The target was 6,7-dimethyl-8-ribityllumazine synthase from Geomicrobium.

Target sequence: MTTIQGSVVGTNKKVAIIKARFNEFITNQLHEGALAILGQHDVQDDHIDTIVVPGAVEIVYAAKQAVESGHYDGVITIGAVIRGETPHFDYVCNIVSSGITQLNTRENSNCPVVFGVITTNTNEEAIARTGIKHDNQGSAAARAVLEMINLDVKQHSTALM

Starting minibinder sequence: SEEAAIAAAKKMLESNPELKELFDKLKEKTGLESLFKLFLRAGADLQAVVKATRKIEAAIEKQDDEEVEDLWIKFQTALFEIFQKNQ

Here is the predicted structure of the unmutated complex.
Amino acid sequence: MTTIQGSVVGTNKKVAIIKARFNEFITNQLHEGALAILGQHDVQDDHIDTIVVPGAVEIVYAAKQAVESGHYDGVITIGAVIRGETPHFDYVCNIVSSGITQLNTRENSNCPVVFGVITTNTNEEAIARTGIKHDNQGSAAARAVLEMINLDVKQHSTALM
Amino acid sequence: SEEAAIAAAKKMLESNPELKELFDKLKEKTGLESLFKLFLRAGADLQAVVKATRKIEAAIEKQDDEEVEDLWIKFQTALFEIFQKNQ
């Protein structure tokens, strides 16, 4: 049995963070969590770009531009979508999840895009995910992007030949 | 402005010794500097904030970590909702 897992080593990796400004009370805390983890794993500050967009819907467009630039090894998306009184919540969640899925499944995709957008039914649930009762979801997204950047399934298979 | 909010915060804390004492204790144990800024910008009801802060301090003194987390979430949620209302 063989287990293949990417490391979290960030040395020389370039990372884009797409941060939605809407619900910035939450997204700023997620962003701080992501930056702390990237720094802990040796991603240099000048290798991290934060791209600010108005809301979660706009994350997909900016993430697409970041991927297509060829400048980044990985992309972290950060947003907070909290259910309100209208079906707007469901539309936003679907746009973001579908858009990120499409970016990760495109032909010749080599820049992982990590879903760091929290979607909750209440404000309290969102606050809990900033590192109080649950892990900071921005921190979790930063660990995930480093693992995905470093995941090499093809090289392991080639080495067995 | 953020500078004006900070100045109002300092004035309010100087005028309310019991609030200042509670916030100084919370700041030391929890690192609440950013919440001070948001709390002051939001124009929160002072009595409600003192009451919530004292509950959190009591939970810390009892070493009830689960209660501290729950009260902290409720406190931050209340601040967030004030911030949302004021945009």
């Amino acid at each position: 049995m063989t287990t293949i897992q990417g490391s979290v080593v960030g040395t020389n990796k370039k990372v884009a963070i797409i941060k939605a400004r809407f619900n910035e009370f939450i997204t700023n805390q997620l962003h701080e969590g992501a930056l702390a983890i990237l720094g802990q794993h040796d991603v240099q500050d000048d290798h991290i770009d934060t791209i600010v967009v108005p809301g979660a819907v706009e994350i997909v467009y900016a993430a697409k531009q970041a991927v297509e630039s060829g400048h980044y090894d990985g992309v972290i998306t950060i947003g907070a979508v909290i259910r309100g009184e209208t079906p707007h919540f469901d539309y936003v969640c679907n746009i973001v999840s579908s858009g990120i899925t499409q970016l990760n499944t495109r032909e010749n995709s080599n820049c992982p895009v990590v879903f760091g957008v929290i979607t909750t039914n209440t404000n309290e649930e969102a606050i809990a995910r900033t590192g109080i009762k649950h892990d900071n979801q921005g921190s979790a997204a930063a660990r995930a992007v480093l693992e995905m950047i470093n995941l090499d399934v093809k090289q392991h298979s080639t080495a067995l030949m | 402005s953020e500078e004006a909010a900070i100045a109002a915060a300092k004035k309010m804390l100087e005028s309310n010794p019991e609030l200042k004492e509670l916030f100084d204790k919370l700041k030391e144990k929890t690192g609440l500097e950013s919440l001070f800024k948001l709390f002051l910008r939001a124009g929160a009801d002072l009595q409600a904030v003192v009451k919530a802060t004292r509950k959190i301090e009591a939970a810390i003194e009892k070493q009830d970590d689960e209660e501290v987390e729950d009260l902290w979430i409720k406190f931050q949620t209340a601040l967030f909702e004030i911030f949302q209302k004021n945009q």

All structures and effects on binding described here were predicted by computation, and none was measured.

The first design changed phenylalanine 80 to asparagine in binder helix 5, and it ranked worse than the starting sequence, which remained the incumbent. The ring had lain against target Asn23, Phe25, Ile26, Ile82 and Asn123, whereas the mutant could not be placed reliably. A short amide probably filled this partly hydrophobic site poorly.

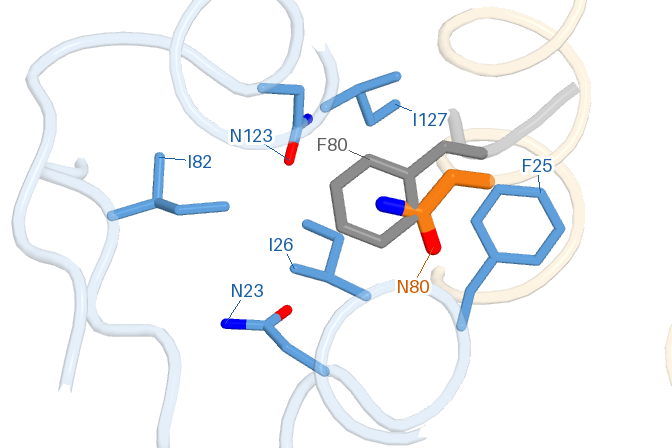
Phenylalanine 80 to asparagine, with the old side chain in gray, the new in orange and target residues, including Phe25, Ile26 and Asn123, in blue. The close-ups each come from a single predicted structure, whose polar contacts are dashed; the text counts only contacts that most of the models share.

Mutating isoleucine 73 to phenylalanine, also in helix 5, was predicted to boost binding and gave a new incumbent. Both side chains touched target Glu124, Ile127, Ala128, Ile132 and Lys133, so the ring may have covered the same patch more fully. Binder Gln76 and Phe83 gained contacts, although binder Glu81 lost its hydrogen bond to target Asn123 and approached the like-charged target Glu124.

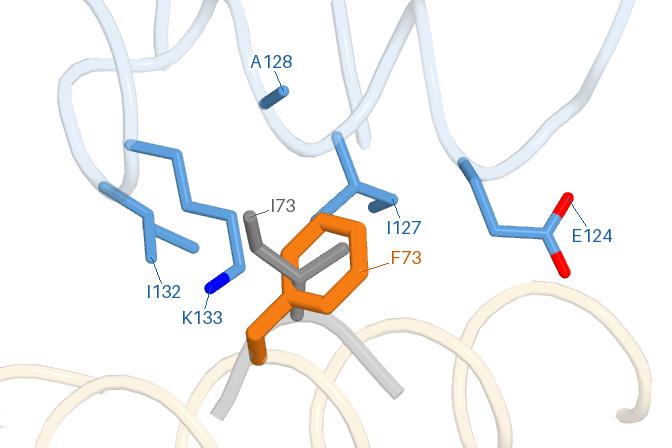
Isoleucine 73 to phenylalanine, with target Glu124, Ile127, Ala128, Ile132 and Lys133.

Predicted affinity fell when glutamate 28 to aspartate in helix 2 was combined with glutamate 69 to tyrosine in helix 5, and neither was kept. Binder Glu28 had only grazed target Glu32, while binder Glu69 had rested against target Ile132 and Lys133. No dependable complex emerged, and the effects of the two mutations could not be separated.

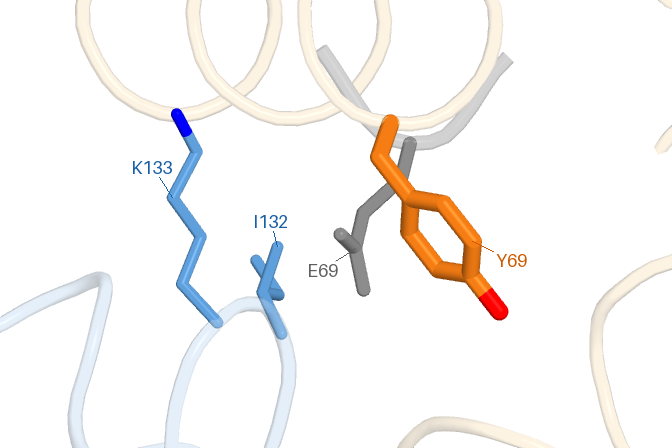
Glutamate 69 to tyrosine, with target Ile132 and Lys133.

A design carrying phenylalanine 80 to leucine ranked far worse than the incumbent. The ring had contacted target Phe25, Ile26, Ile82 and their neighbours, but the leucine variant had no well-defined binding mode. Hydrophobicity alone was apparently insufficient here.

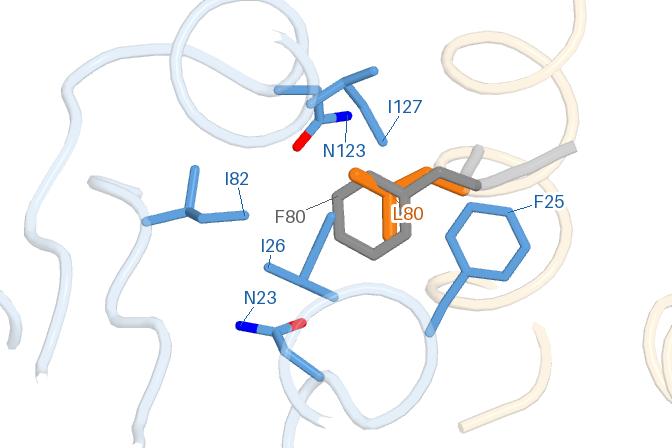
Phenylalanine 80 to leucine, with target Phe25, Ile26, Ile82 and Ile127.

Changing phenylalanine 73 to lysine was predicted to diminish binding greatly, so the ring stayed. The mutant's position on the target was uncertain. A flexible, charged side chain was plausibly a poor partner for target Ile127, Ala128 and Ile132, which the ring had covered, and may have been repelled by target Lys133.

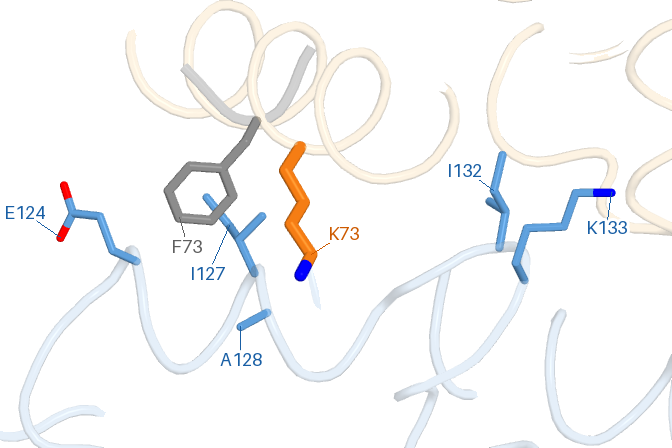
Phenylalanine 73 to lysine, with target Glu124, Ile127, Ala128, Ile132 and Lys133.

With tryptophan 72 to histidine in helix 5, predicted affinity rose sharply, and this design became the incumbent. Tryptophan had touched target Ile132, whereas histidine made no persistent contact. The binder shifted, bringing Leu46 of its helix 4 against target Glu24 and Phe25, and its Val50 against the same phenylalanine. Removing the bulky indole may have permitted this seating, whose benefits seemed to outweigh the contacts lost by binder Glu69, Gln76 and Phe83.

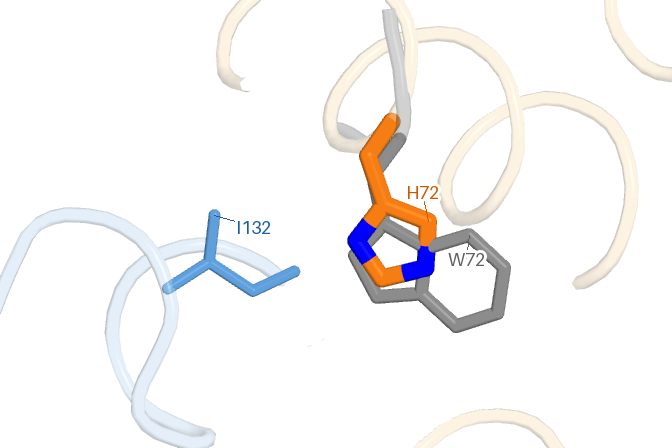
Tryptophan 72 to histidine, with target Ile132.

The next design paired phenylalanine 80 to glutamine with glutamine 84 to tyrosine, both in helix 5; it ranked better, and both were carried forward. Binder Gln80 stayed in contact with target Phe25, Ile26 and Ile127 and added hydrogen bonds to target Asn23 and Asn123. Binder Tyr84 leaned on Asn123 in place of the earlier hydrogen bond. Elsewhere, binder Val49 and Thr53 reached target Phe25, and binder Glu81 no longer crowded target Glu124. Glutamine appeared to suit the mixed polar and nonpolar site, but neither mutation was tested alone.

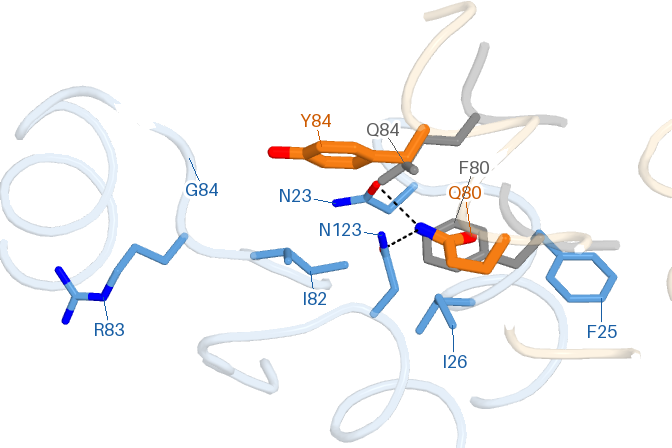
Phenylalanine 80 to glutamine and glutamine 84 to tyrosine, with target Asn23, Phe25, Ile26 and Asn123.

Mutating glutamine 80 to tyrosine made predicted affinity fall steeply, leaving the incumbent in place. The variant yielded no trustworthy complex. A rigid phenol was perhaps too large, or unable to reproduce glutamine's hydrogen bonds to target Asn23 and Asn123.

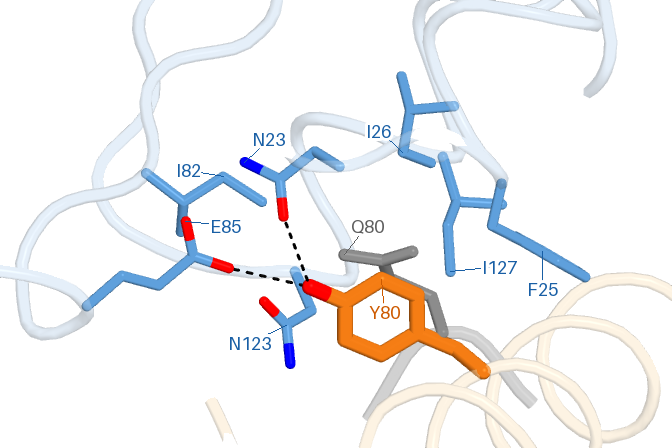
Glutamine 80 to tyrosine, with target Asn23, Phe25, Ile82 and Asn123.

At the same position, glutamine 80 to leucine ranked far worse and was discarded. Its placement was likewise unresolved. Leucine is similar in size but has no side-chain hydrogen bonding, which suggested that the links to the two target asparagines mattered.

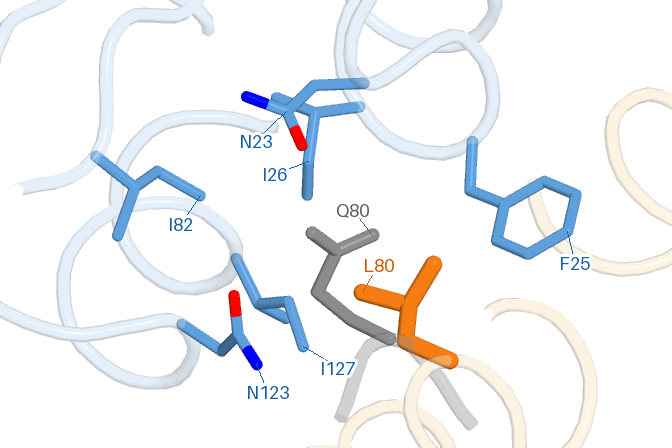
Glutamine 80 to leucine, with target Asn23, Phe25, Ile26 and Asn123.

In helix 5, glutamine 76 to histidine was predicted to diminish binding markedly and was not retained. Histidine preserved the hydrogen bond to target Gln29 and the contact with target Ile127, and also reached target Phe25 and Ile132. However, binder Val49 and Thr53 lost touch with Phe25, so the ring may have made its new contacts at the expense of helix 4.

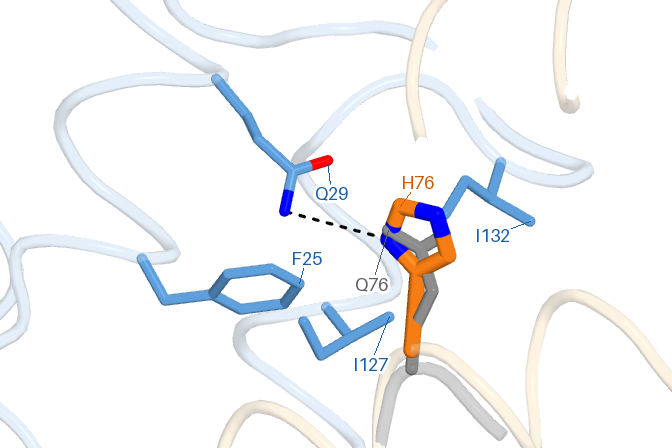
Glutamine 76 to histidine, with target Phe25, Gln29, Ile127 and Ile132.

Changing leucine 46 to glutamine in helix 4 left predicted affinity about the same, and the incumbent stood. Glutamine still met target Glu24 but no longer touched target Phe25, implying that this particular contact with the ring was dispensable.

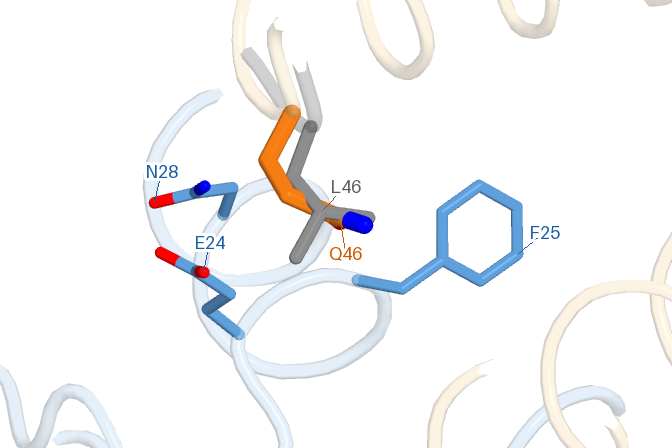
Leucine 46 to glutamine, with target Glu24, Phe25 and Asn28.

The design with threonine 53 to isoleucine, further along helix 4, ranked far worse and was set aside. Threonine had sat against target Phe25; isoleucine found no lasting partner. The binder moved, and its Leu46, Val49 and Val50 also parted from Phe25. A salt bridge from binder Asp70 to target Lys133 and renewed contacts with target Ile132 did not compensate. The larger side chain may not have fitted the previous seating.

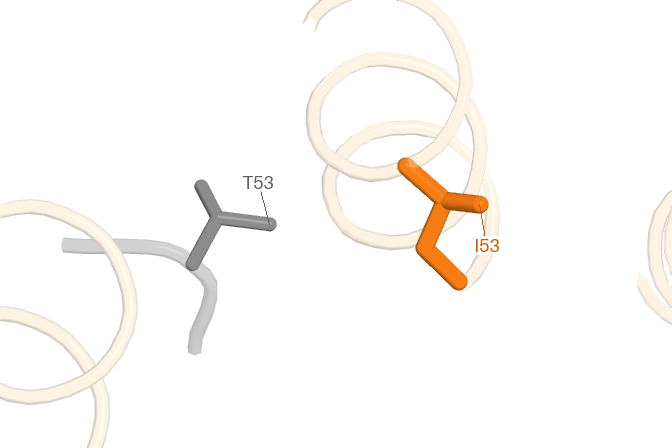
Threonine 53 to isoleucine, with the old binder superimposed on the new pose.

Together, valine 49 to isoleucine in helix 4 and glutamine 80 to asparagine in helix 5 were predicted to diminish binding severely, and both were dropped. Binder Ile49 only brushed target Phe25, which binder Thr53 no longer reached. Binder Asn80 retained the nonpolar contacts but lacked the hydrogen bonds to target Asn23 and Asn123, probably because it was too short. Either mutation could have contributed.

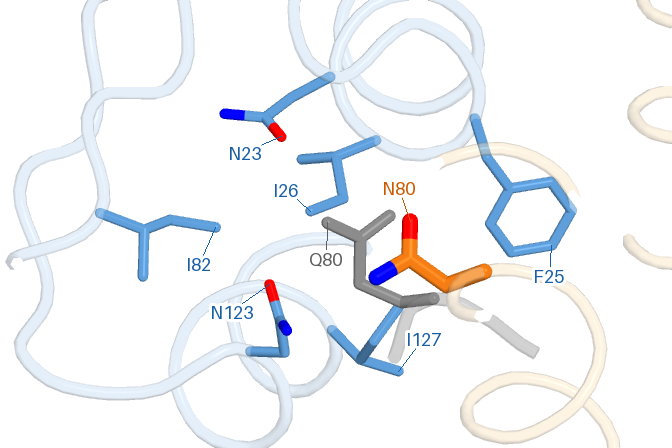
Glutamine 80 to asparagine, with target Asn23, Phe25, Ile26 and Asn123.

After mutation of glutamine 87 to phenylalanine at the binder's C terminus, predicted affinity fell substantially, so glutamine was kept. It had touched target Phe22 and formed hydrogen bonds to both the backbone and side chain of target Asn23. Phenylalanine could not form those bonds and made no stable contact. Binder Val49 and Thr53 also left target Phe25, suggesting that the terminal amide helped to hold the wider interface.

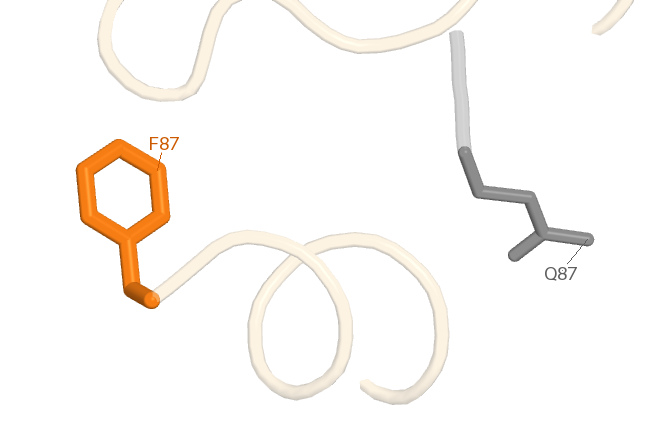
Glutamine 87 to phenylalanine, with the old binder superimposed on the new pose.

At the binder's N terminus, serine 1 to glycine ranked about level with the incumbent and was not adopted. Neither residue engaged the target consistently.

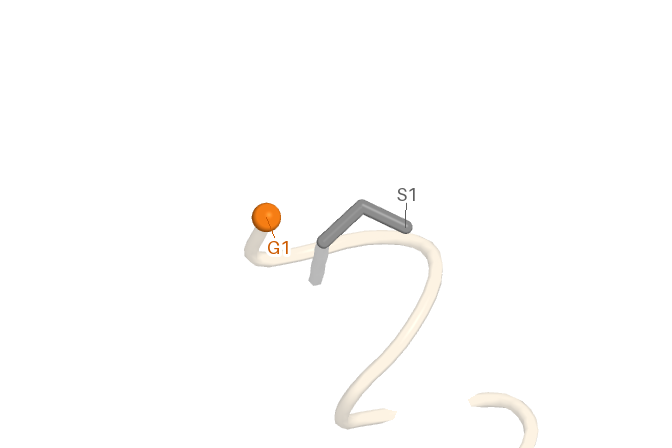
Serine 1 to glycine, with no target residue near enough to be shown.

The best design overall carried isoleucine 73 to phenylalanine, tryptophan 72 to histidine, phenylalanine 80 to glutamine and glutamine 84 to tyrosine. It ranked far better than the start, and its interface was modelled with confidence.

Final minibinder sequence: SEEAAIAAAKKMLESNPELKELFDKLKEKTGLESLFKLFLRAGADLQAVVKATRKIEAAIEKQDDEEVEDLHFKFQTALQEIFYKNQ

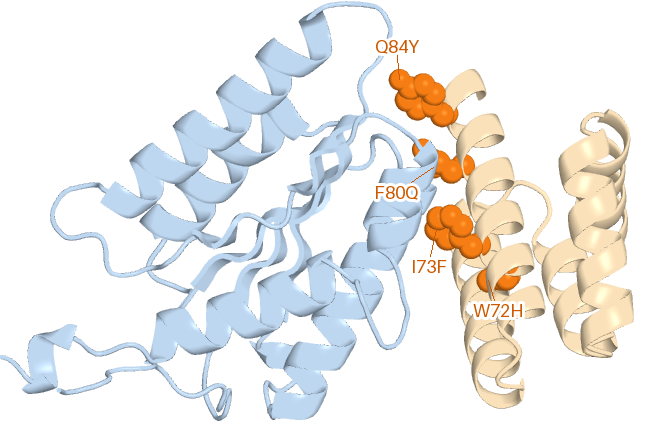
The final complex, with the target in pale blue, the binder in pale orange and the mutated side chains as orange spheres.

The predictions favored a binder that surrounded target Phe25 from two helices, using Val49, Val50 and a compact Thr53 on one and Leu79 and Phe83 on the other. They preferred phenylalanine at binder position 73, over target Ile127 and Ala128, and histidine to the bulkier tryptophan at 72. Binder glutamines supplied polar anchors: Gln80 bridged target Asn23 and Asn123, Gln87 held target Asn23, and Gln76 joined binder Arg54 in hydrogen bonding to target Gln29. Binder Tyr84 was supported only as a partner of Gln80, and position 46 accepted leucine or glutamine. The predictions argued against lysine at 73, against leucine, asparagine or tyrosine at 80, and against the bulkier replacements at 53, 76 and 87, each of which cost helix 4 contacts with target Phe25.